Client: The target is a DUF222 domain-containing protein from Streptomyces, possibly just one domain of it: MNTTTRALNQAEILVLIDAVLGWDLNGPGLPEPEIALGMVEDLTAYGRIAAGTLCTLCLSIPAHSAAGHGAQATLSEASRRLYLPPPHVTRRAVAHRAQNLARLCRALFRATAQVEEQARIARHTSQHVAQEGTPG

The starting binder is a nanobody: QVQLQESGGGLVQAGGSLRLSCVASGRISSIAINVWFRQAPGKERKFVAAISNIYTEYAESVKGRFTISRDNAKNTVHLQMNSLKPEDTAVYYCHSKDYETREDYWGKGTQVTVSS

The predicted pose of the binder on its target:
């Protein structure tokens, strides 16, 4: 598809997440449903990419690690929440969906960071031990 | 139909500062995502900074040196660039993703050249 709409990068998704989570679902300032639906679409598309990335990264660590358990829990939620049918087209329903997706994207980022740190620690520890074990 | 026009580029010595402006012909929604990108010769266009409402994010290479801001009353987005390096040399593009219109808008770019 030769669309003019481009995929958002992580930094753009982060500002969108913050803006969406700033809404008061009980307040009068929720955006029109069509506006918020666009945000739901972008958060969903990015969430699917982030979930795929996390799934691949989990192959680099033990499944039984704390980071592995956390990632699997997050991926289980993602597999459900990223494939829900469209919300009812009301201000509150669409905003609620956007906020839930924003929280999911944040959880995917946190889980990804934890898996990356676990993998980095394992590599660093192995390199450090090798250096200390061969002085001569 | 929103049209974006960048200004404020130019030639500056390393360590210097420039302030870029992006003026929109129409109203910029507070929930739009406004972005600065840059493109060095022969390179792909790269993200610099984004703002939506009051929330900002930056490329790692510019954190602490660049500040994005928005003046909704003037339909203007700014990029304050301090401590400029030769690596910052590029054409800087203003972009707006507007969820009200479902459109992406691009400016034509402004050249920034940082000499050593």
């Amino acid at each position: 598809m030769n669309t003019t709409t481009r995929a958002l990068n992580q930094a753009e998704i982060l500002v969108l997440i913050d803006a969406v989570l700033g809404w008061d679902l009980n307040g009068p300032g929720l955006p029109e449903p069509e506006i918020a639906l666009g945000m739901v679409e972008d958060l969903t598309a990015y969430g699917r990419i982030a979930a795929g990335t996390l799934c691949t990264l989990c192959l680099s660590i033990p499944a039984h690690s704390a980071a592995g358990h956390g990632a699997q829990a997050t991926l289980s939620e993602a597999s459900r929440r990223l494939y829900l049918p469209p919300p009812h087209v009301t201000r509150r329903a669409v905003a609620h969906r956007a906020q839930n997706l924003a929280r999911l994207c944040r959880a995917l980022f946190r889980a990804t960071a934890q898996v990356e740190e676990q993998a980095r620690i394992a590599r660093h520890t192995s390199q450090h031990v090798a250096q200390e074990g061969t002085p001569g | 139909q929103v049209q974006l026009q960048e200004s404020g580029g130019g030639l500056v010595q390393a360590g210097g500062s420039l302030r870029l402006s992006c003026v929109a012909s129409g109203r910029i929604s507070s929930i739009a995502i406004n972005v600065w990108f840059r493109q060095a010769p022969g390179k792909e266009r790269k993200f610099v900074a984004a703002i939506s409402n009051i929330y900002t994010e930056y490329a790692e290479s510019v954190k602490g040196r660049f500040t994005i801001s928005r003046d909704n009353a003037k339909n203007t987005v700014h990029l304050q660039m301090n401590s400029l390096k030769p690596e910052d040399t590029a054409v800087y593009y203003c972009h707006s993703k507007d969820y009200e219109t479902r459109e992406d808008y691009w400016g034509k770019g402004t050249q920034v050249t940082v000499s050593s």

Where do they meet?

Consultant: Mainly along target helices carrying A11, E12, L14, V15, L16, D18 and A19, and E34, I35, G38, M39, E41 and D42, plus a loop containing R6 and L8. The nanobody, numbered sequentially along its chain, uses all three CDRs and some framework. The structures here are predicted, and every verdict on binding comes from scoring their interfaces, not from measurement.

Client: Binder I54, in CDR2, has no consistent contact with the target. What does I54G do?

Consultant: The design is superior by the score and becomes the baseline. G54 makes no lasting contact either, so the contacts don't explain the gain. Glycine may let the loop turn more comfortably.

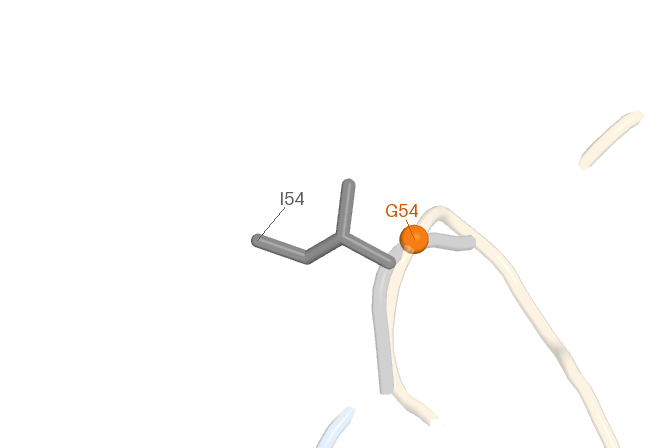
I54G, with no target residue near enough to draw; close-ups show old side chains in gray, new ones in orange and target residues in blue. In every panel, a dashed line is a polar contact in that particular model; the text goes by what most predictions agree on, which may be fewer bonds.

Client: And S52D+Y99K? In CDR2, S52 grazes target V15 and A19. In CDR3, Y99 lies against target L16, G38, M39 and D42, and hydrogen-bonds to D42.

Consultant: Predicted affinity falls sharply, and the baseline stands. No reliable binding arrangement emerges. Both mutations put charge beside nonpolar surface, which is plausibly costly, but their effects can't be separated.

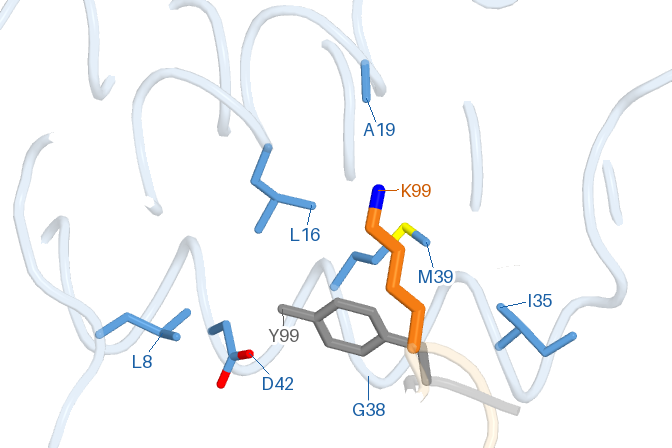
Y99K laid onto the earlier design's pose, with target residues including L16, M39 and D42.

Client: What about N53L, where the CDR2 asparagine only brushes target A19?

Consultant: It is predicted to be tolerated, without displacing the baseline. Leucine sits more fully against A19, while binder I33 loses touch with target E12. Extra nonpolar contact here seems to buy little.

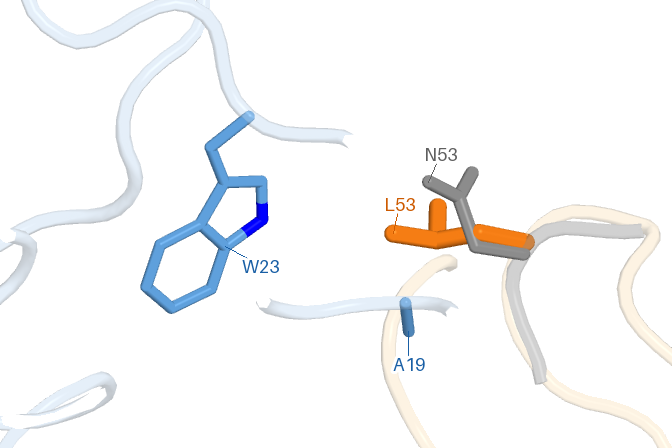
N53L with target A19 and W23.

Client: Binder V35, in CDR1, rests against target E12. How does V35Y fare?

Consultant: It is expected to be a weaker binder, so valine stays. Tyrosine still meets E12, binder F47 now reaches that residue, and I33 no longer does. Binder D104 also gains a hydrogen bond to the target R6 backbone. The bulky ring may be awkward to accommodate.

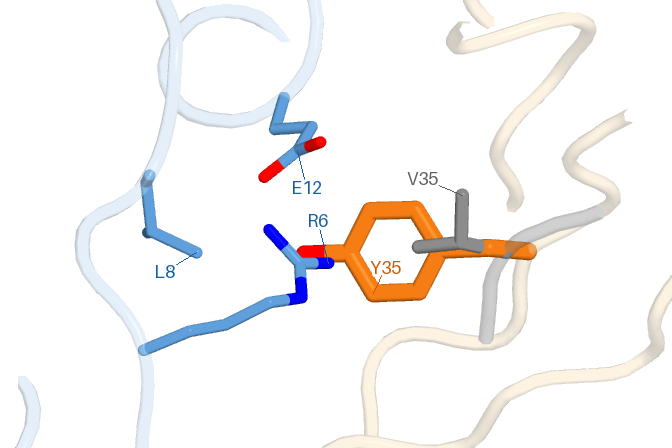
V35Y with target R6, L8 and E12.

Client: T56 in CDR2 skims target V15. What happens with T56S?

Consultant: The score is essentially level, and the baseline holds. Serine skims V15 too, suggesting that threonine's methyl group contributes little. Binder D104 again bonds to the target R6 backbone, and I33 leaves target E12.

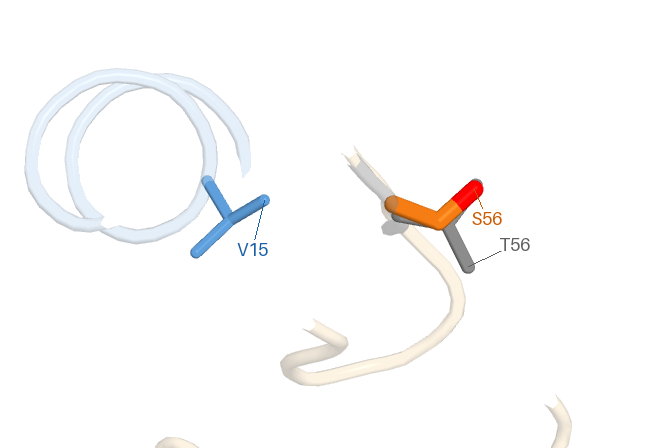
T56S with target V15.

Client: What does A50M do? That CDR2 alanine sits against target V15.

Consultant: It is predicted to be severely damaging and is dropped. The complex can no longer be modelled with confidence. Methionine suits valine chemically, so the likely trouble is a lack of room.

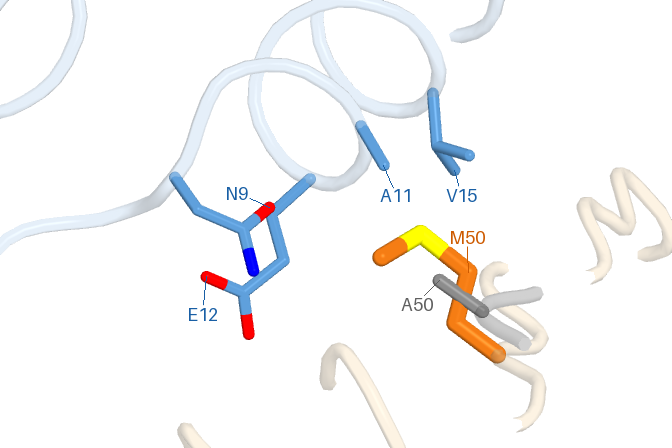
A50M with target N9, A11, E12 and V15.

Client: K97 in CDR3 contacts target L8 and forms a salt bridge with target D42. What about K97R?

Consultant: Predicted affinity rises, making this the baseline, with I54G retained. Arginine keeps those interactions and adds a hydrogen bond to the target R6 backbone. Its broad guanidinium group probably helps by engaging loop and helix together. The binder D104 and I33 changes recur, but they also accompany T56S without benefit.

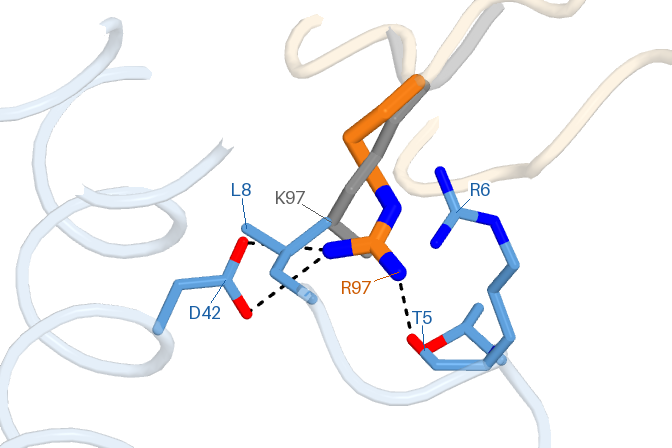
K97R with target T5, R6, L8 and D42.

Client: Back at V35, beside target E12, how does V35D compare?

Consultant: It is predicted to be neutral, and valine is kept. Aspartate touches E12 despite their shared negative charge. Binder I33 trades target L16 for L8 and E12, S52 settles against target V15, and F37 loses target R6. These shifts may offset the repulsion. Given the tyrosine result, size seems to matter more here than charge.

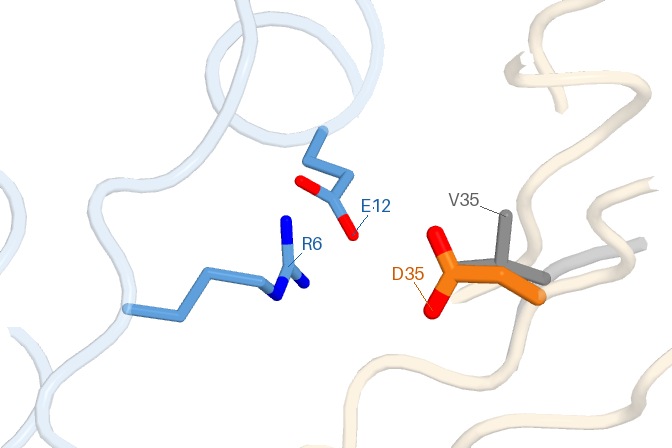
V35D with target R6 and E12.

Client: Y55 in CDR2 covers target D18 and A19. What is the verdict on Y55N?

Consultant: Predicted affinity hardly moves, leaving the baseline in place. Asparagine holds on to D18 but not A19, so the ring appears dispensable.

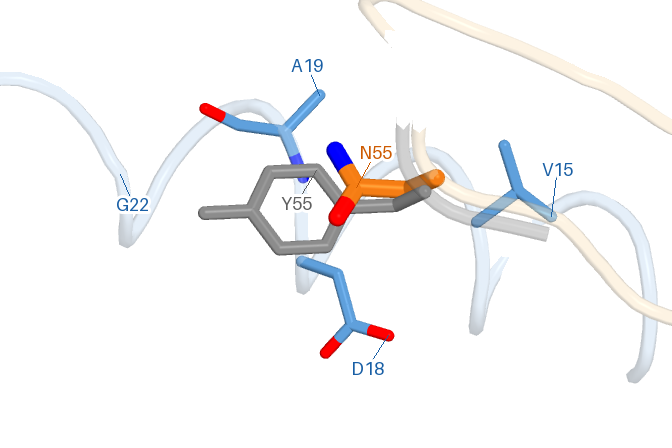
Y55N with target V15, D18, A19 and G22.

Client: And I51K+E57I, both in CDR2? I51 has marginal contact with target V15. E57 lies along target A11, L14 and V15, near the similarly charged D18.

Consultant: The pair is far inferior by the score and is not kept. The contacts don't show why: K51 still grazes V15, I57 keeps the nonpolar partners without the charge conflict, and binder S52 draws closer to V15. Position 51 usually faces a nanobody's core, where lysine could be disruptive, but neither mutation is isolated.

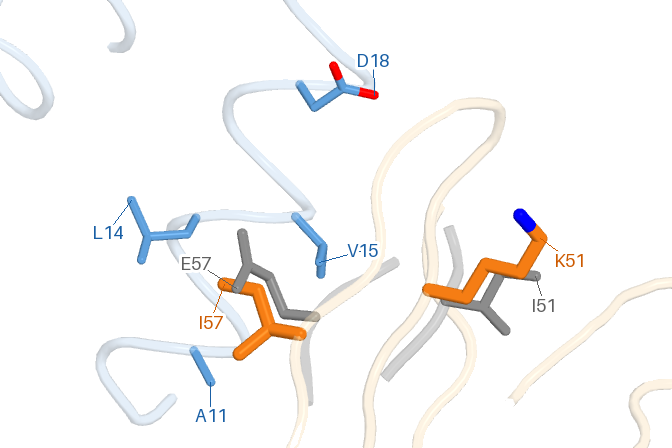
I51K+E57I with target A11, L14, V15 and D18.

Client: In this baseline, binder A50 touches target V15 only lightly. What does A50D do?

Consultant: It is expected to be a much weaker binder, with no dependable pose, so alanine remains. Burying an acid near target V15 and E12 is probably unfavorable. Taken with methionine, it points to a tight space that needs a small residue.

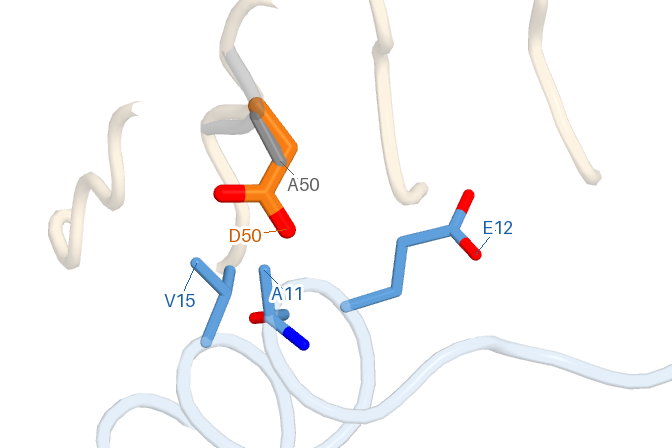
A50D laid onto the earlier design's pose, with target A11, E12 and V15.

Client: What about E57R+Y99L? E57 meets target A11, L14 and V15 near D18, while Y99 spans target L16, G38, M39 and D42.

Consultant: Predicted affinity falls, and neither mutation carries forward. R57 gains a salt bridge with D18 but loses A11. L99 retains only M39, with no hydrogen bond to D42. Binder I31, I33 and A50 also shift their contacts. The reduced coverage at 99 may outweigh the new bridge, though the pair can't establish that.

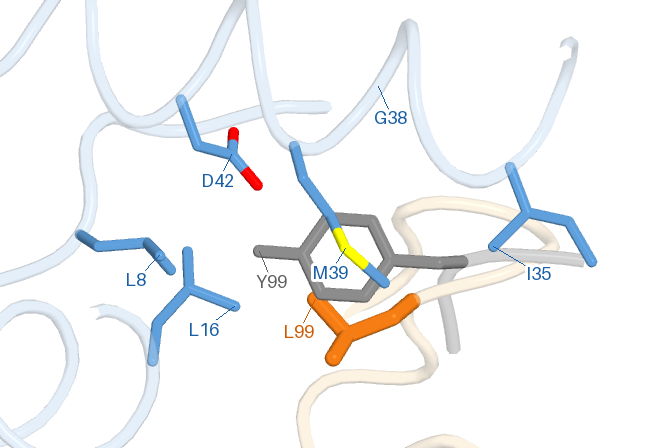
Y99L with target residues including L16, G38, M39 and D42.

Client: How about S52L+E103N? S52 just reaches target V15 and A19, and E103 in CDR3 brushes target T5.

Consultant: Together they are predicted to be advantageous, joining I54G and K97R in the baseline. L52 nestles among target V15, L16 and A19, while N103 has no persistent contact. Binder A50 closes on V15, as I33 gives up L16 and I31 gives up target P31 and M39. Leucine filling a nonpolar patch is a plausible explanation, but removing the charge at 103 could also contribute.

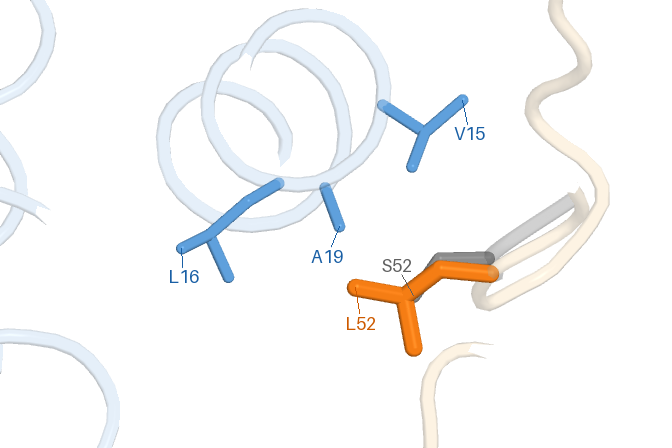
S52L with target V15, L16 and A19.

Client: Binder R97 links target L8, D42 and the R6 backbone. What happens with R97T?

Consultant: The design is inferior by the score, so arginine stays. Threonine touches only target T4, and binder D104 loses its bond to the R6 backbone. A short, neutral side chain apparently can't reach across to D42 as lysine and arginine do.

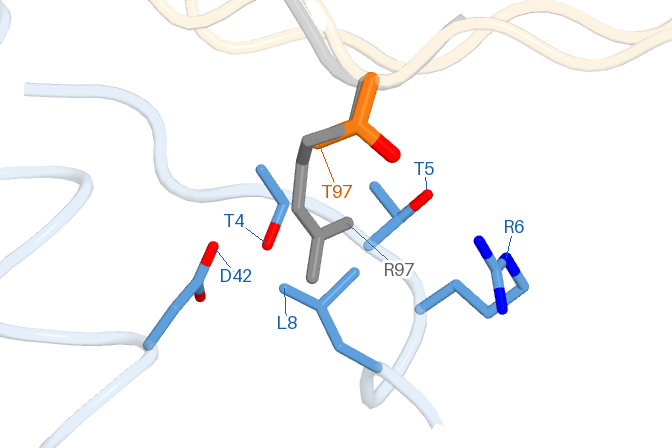
R97T with target T4, T5, R6, L8 and D42.

Client: And Y55F, where the tyrosine lies over target D18 and A19?

Consultant: Expected binding is much the same, as is the case with asparagine, and the baseline stands. Phenylalanine preserves both contacts, so the hydroxyl seems unnecessary.

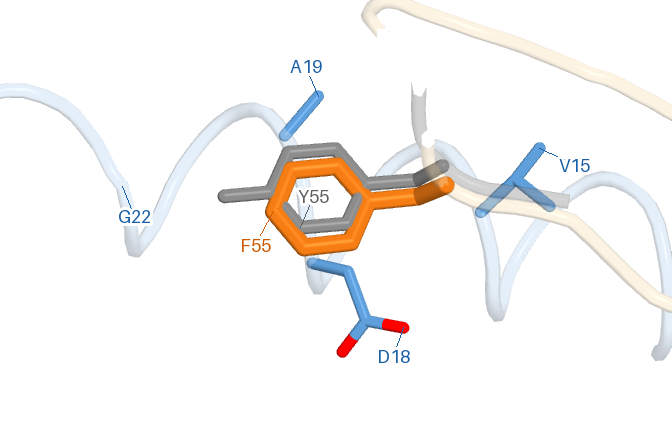
Y55F with target V15, D18, A19 and G22.

Client: What does Y99R do by itself? The tyrosine contacts target L16, G38 and M39 and hydrogen-bonds to target D42.

Consultant: Predicted affinity drops steeply, and tyrosine is retained. Arginine forms a salt bridge with D42 but loses the close fit against the other residues. Binder R102 also leaves G38, and R97 comes near the positive charge of target R6. The ring's broad contact seems worth more than a charge pair, consistent with the designs containing lysine or leucine here.

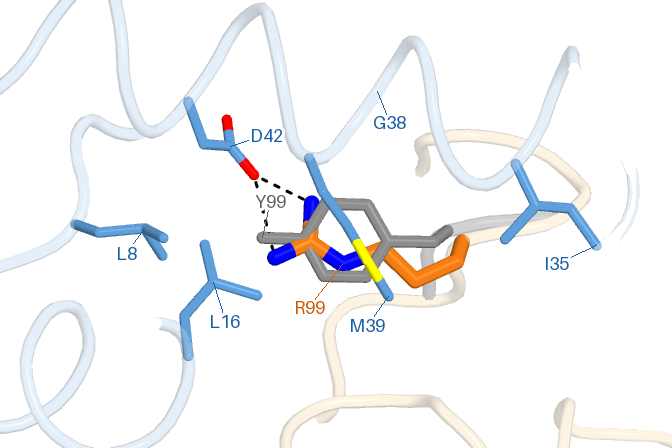
Y99R with target residues including L16, G38, M39 and D42.

Client: How does Y55F+D104E fare? Y55 meets target D18 and A19, while D104 in CDR3 touches target T5 and bonds to the R6 backbone.

Consultant: The score is about even, so neither is adopted. F55 keeps its partners. E104 keeps the backbone bond and adds a salt bridge with R6, but loses T5, and binder R102 loses target G38. Since Y55F alone is neutral, the longer acid seems to bring no net gain.

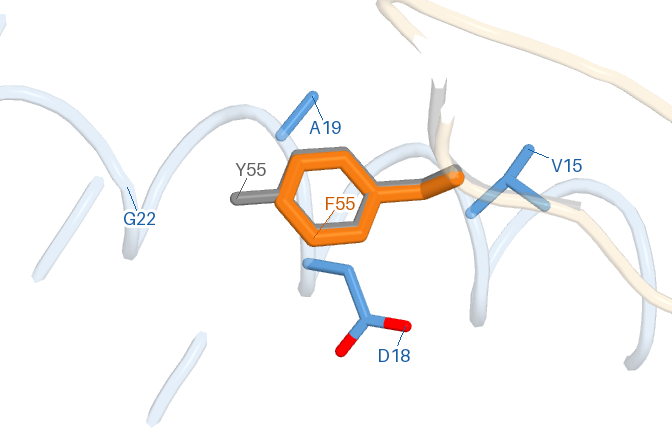
Y55F with target V15, D18, A19 and G22.

Client: And H95D+R102Y in CDR3? H95 hydrogen-bonds to target R6. R102 touches target G38, bonds to the E34 backbone and forms a salt bridge with E41.

Consultant: The pair is predicted to be tolerated, with no advance on the baseline. D95 makes a salt bridge with R6. Y102 gives up arginine's bonds, instead lying against G38, E41 and D42 and hydrogen-bonding to D42. Binder R97 picks up target T5. Both mutations may be neutral, or their effects may cancel.

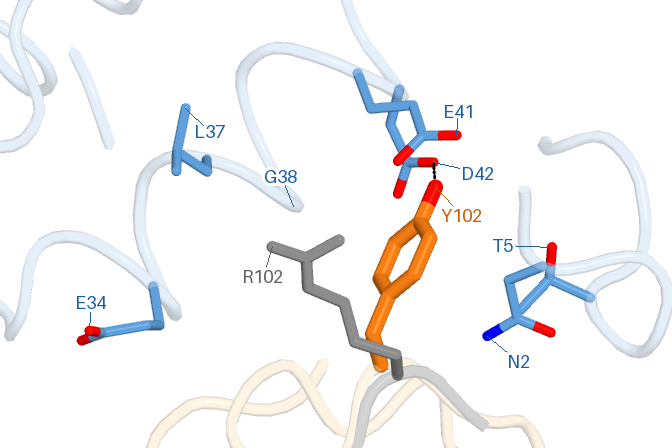
R102Y with target residues including E34, G38, E41 and D42.

Client: Which design comes out best overall?

Consultant: The one carrying S52L+I54G+K97R+E103N, which is far superior to the start by the score and has a confidently predicted interface: QVQLQESGGGLVQAGGSLRLSCVASGRISSIAINVWFRQAPGKERKFVAAILNGYTEYAESVKGRFTISRDNAKNTVHLQMNSLKPEDTAVYYCHSRDYETRNDYWGKGTQVTVSS

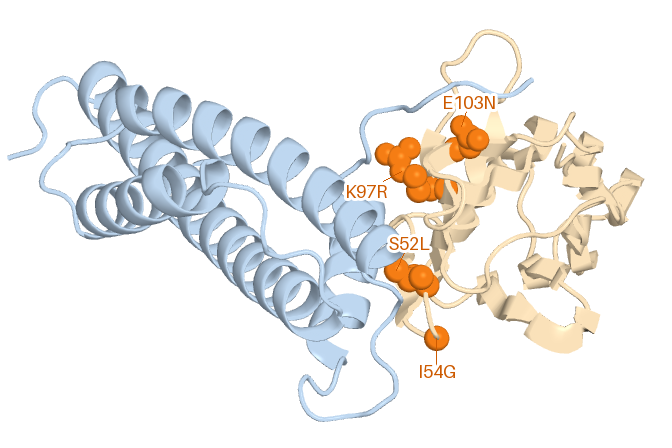
The final complex, with the target pale blue, the binder pale orange and side chains that differ from the start as orange spheres.

Client: What does this target want from a binder?

Consultant: The predictions favor nonpolar cover for target V15, L16 and A19, with a small alanine at binder 50 and leucine at 52, though leucine's benefit appears only alongside E103N. They favor arginine at 97, connecting the target R6 backbone and L8 to D42, and tyrosine at 99, spanning target L16, G38 and M39 while bonding to D42. Glycine at 54 is preferred, presumably for loop shape. Binder 53, 55, 56 and 104 accept the substitutions tried, as do 95 and 102 together.

The predictions argue against bulk at 35, a larger or acidic residue at 50, a short neutral one at 97, and exchanging the ring at 99 for a positive charge. None of the designs that add a salt bridge is expected to bind more strongly, so close fit looks like the better guide to this surface.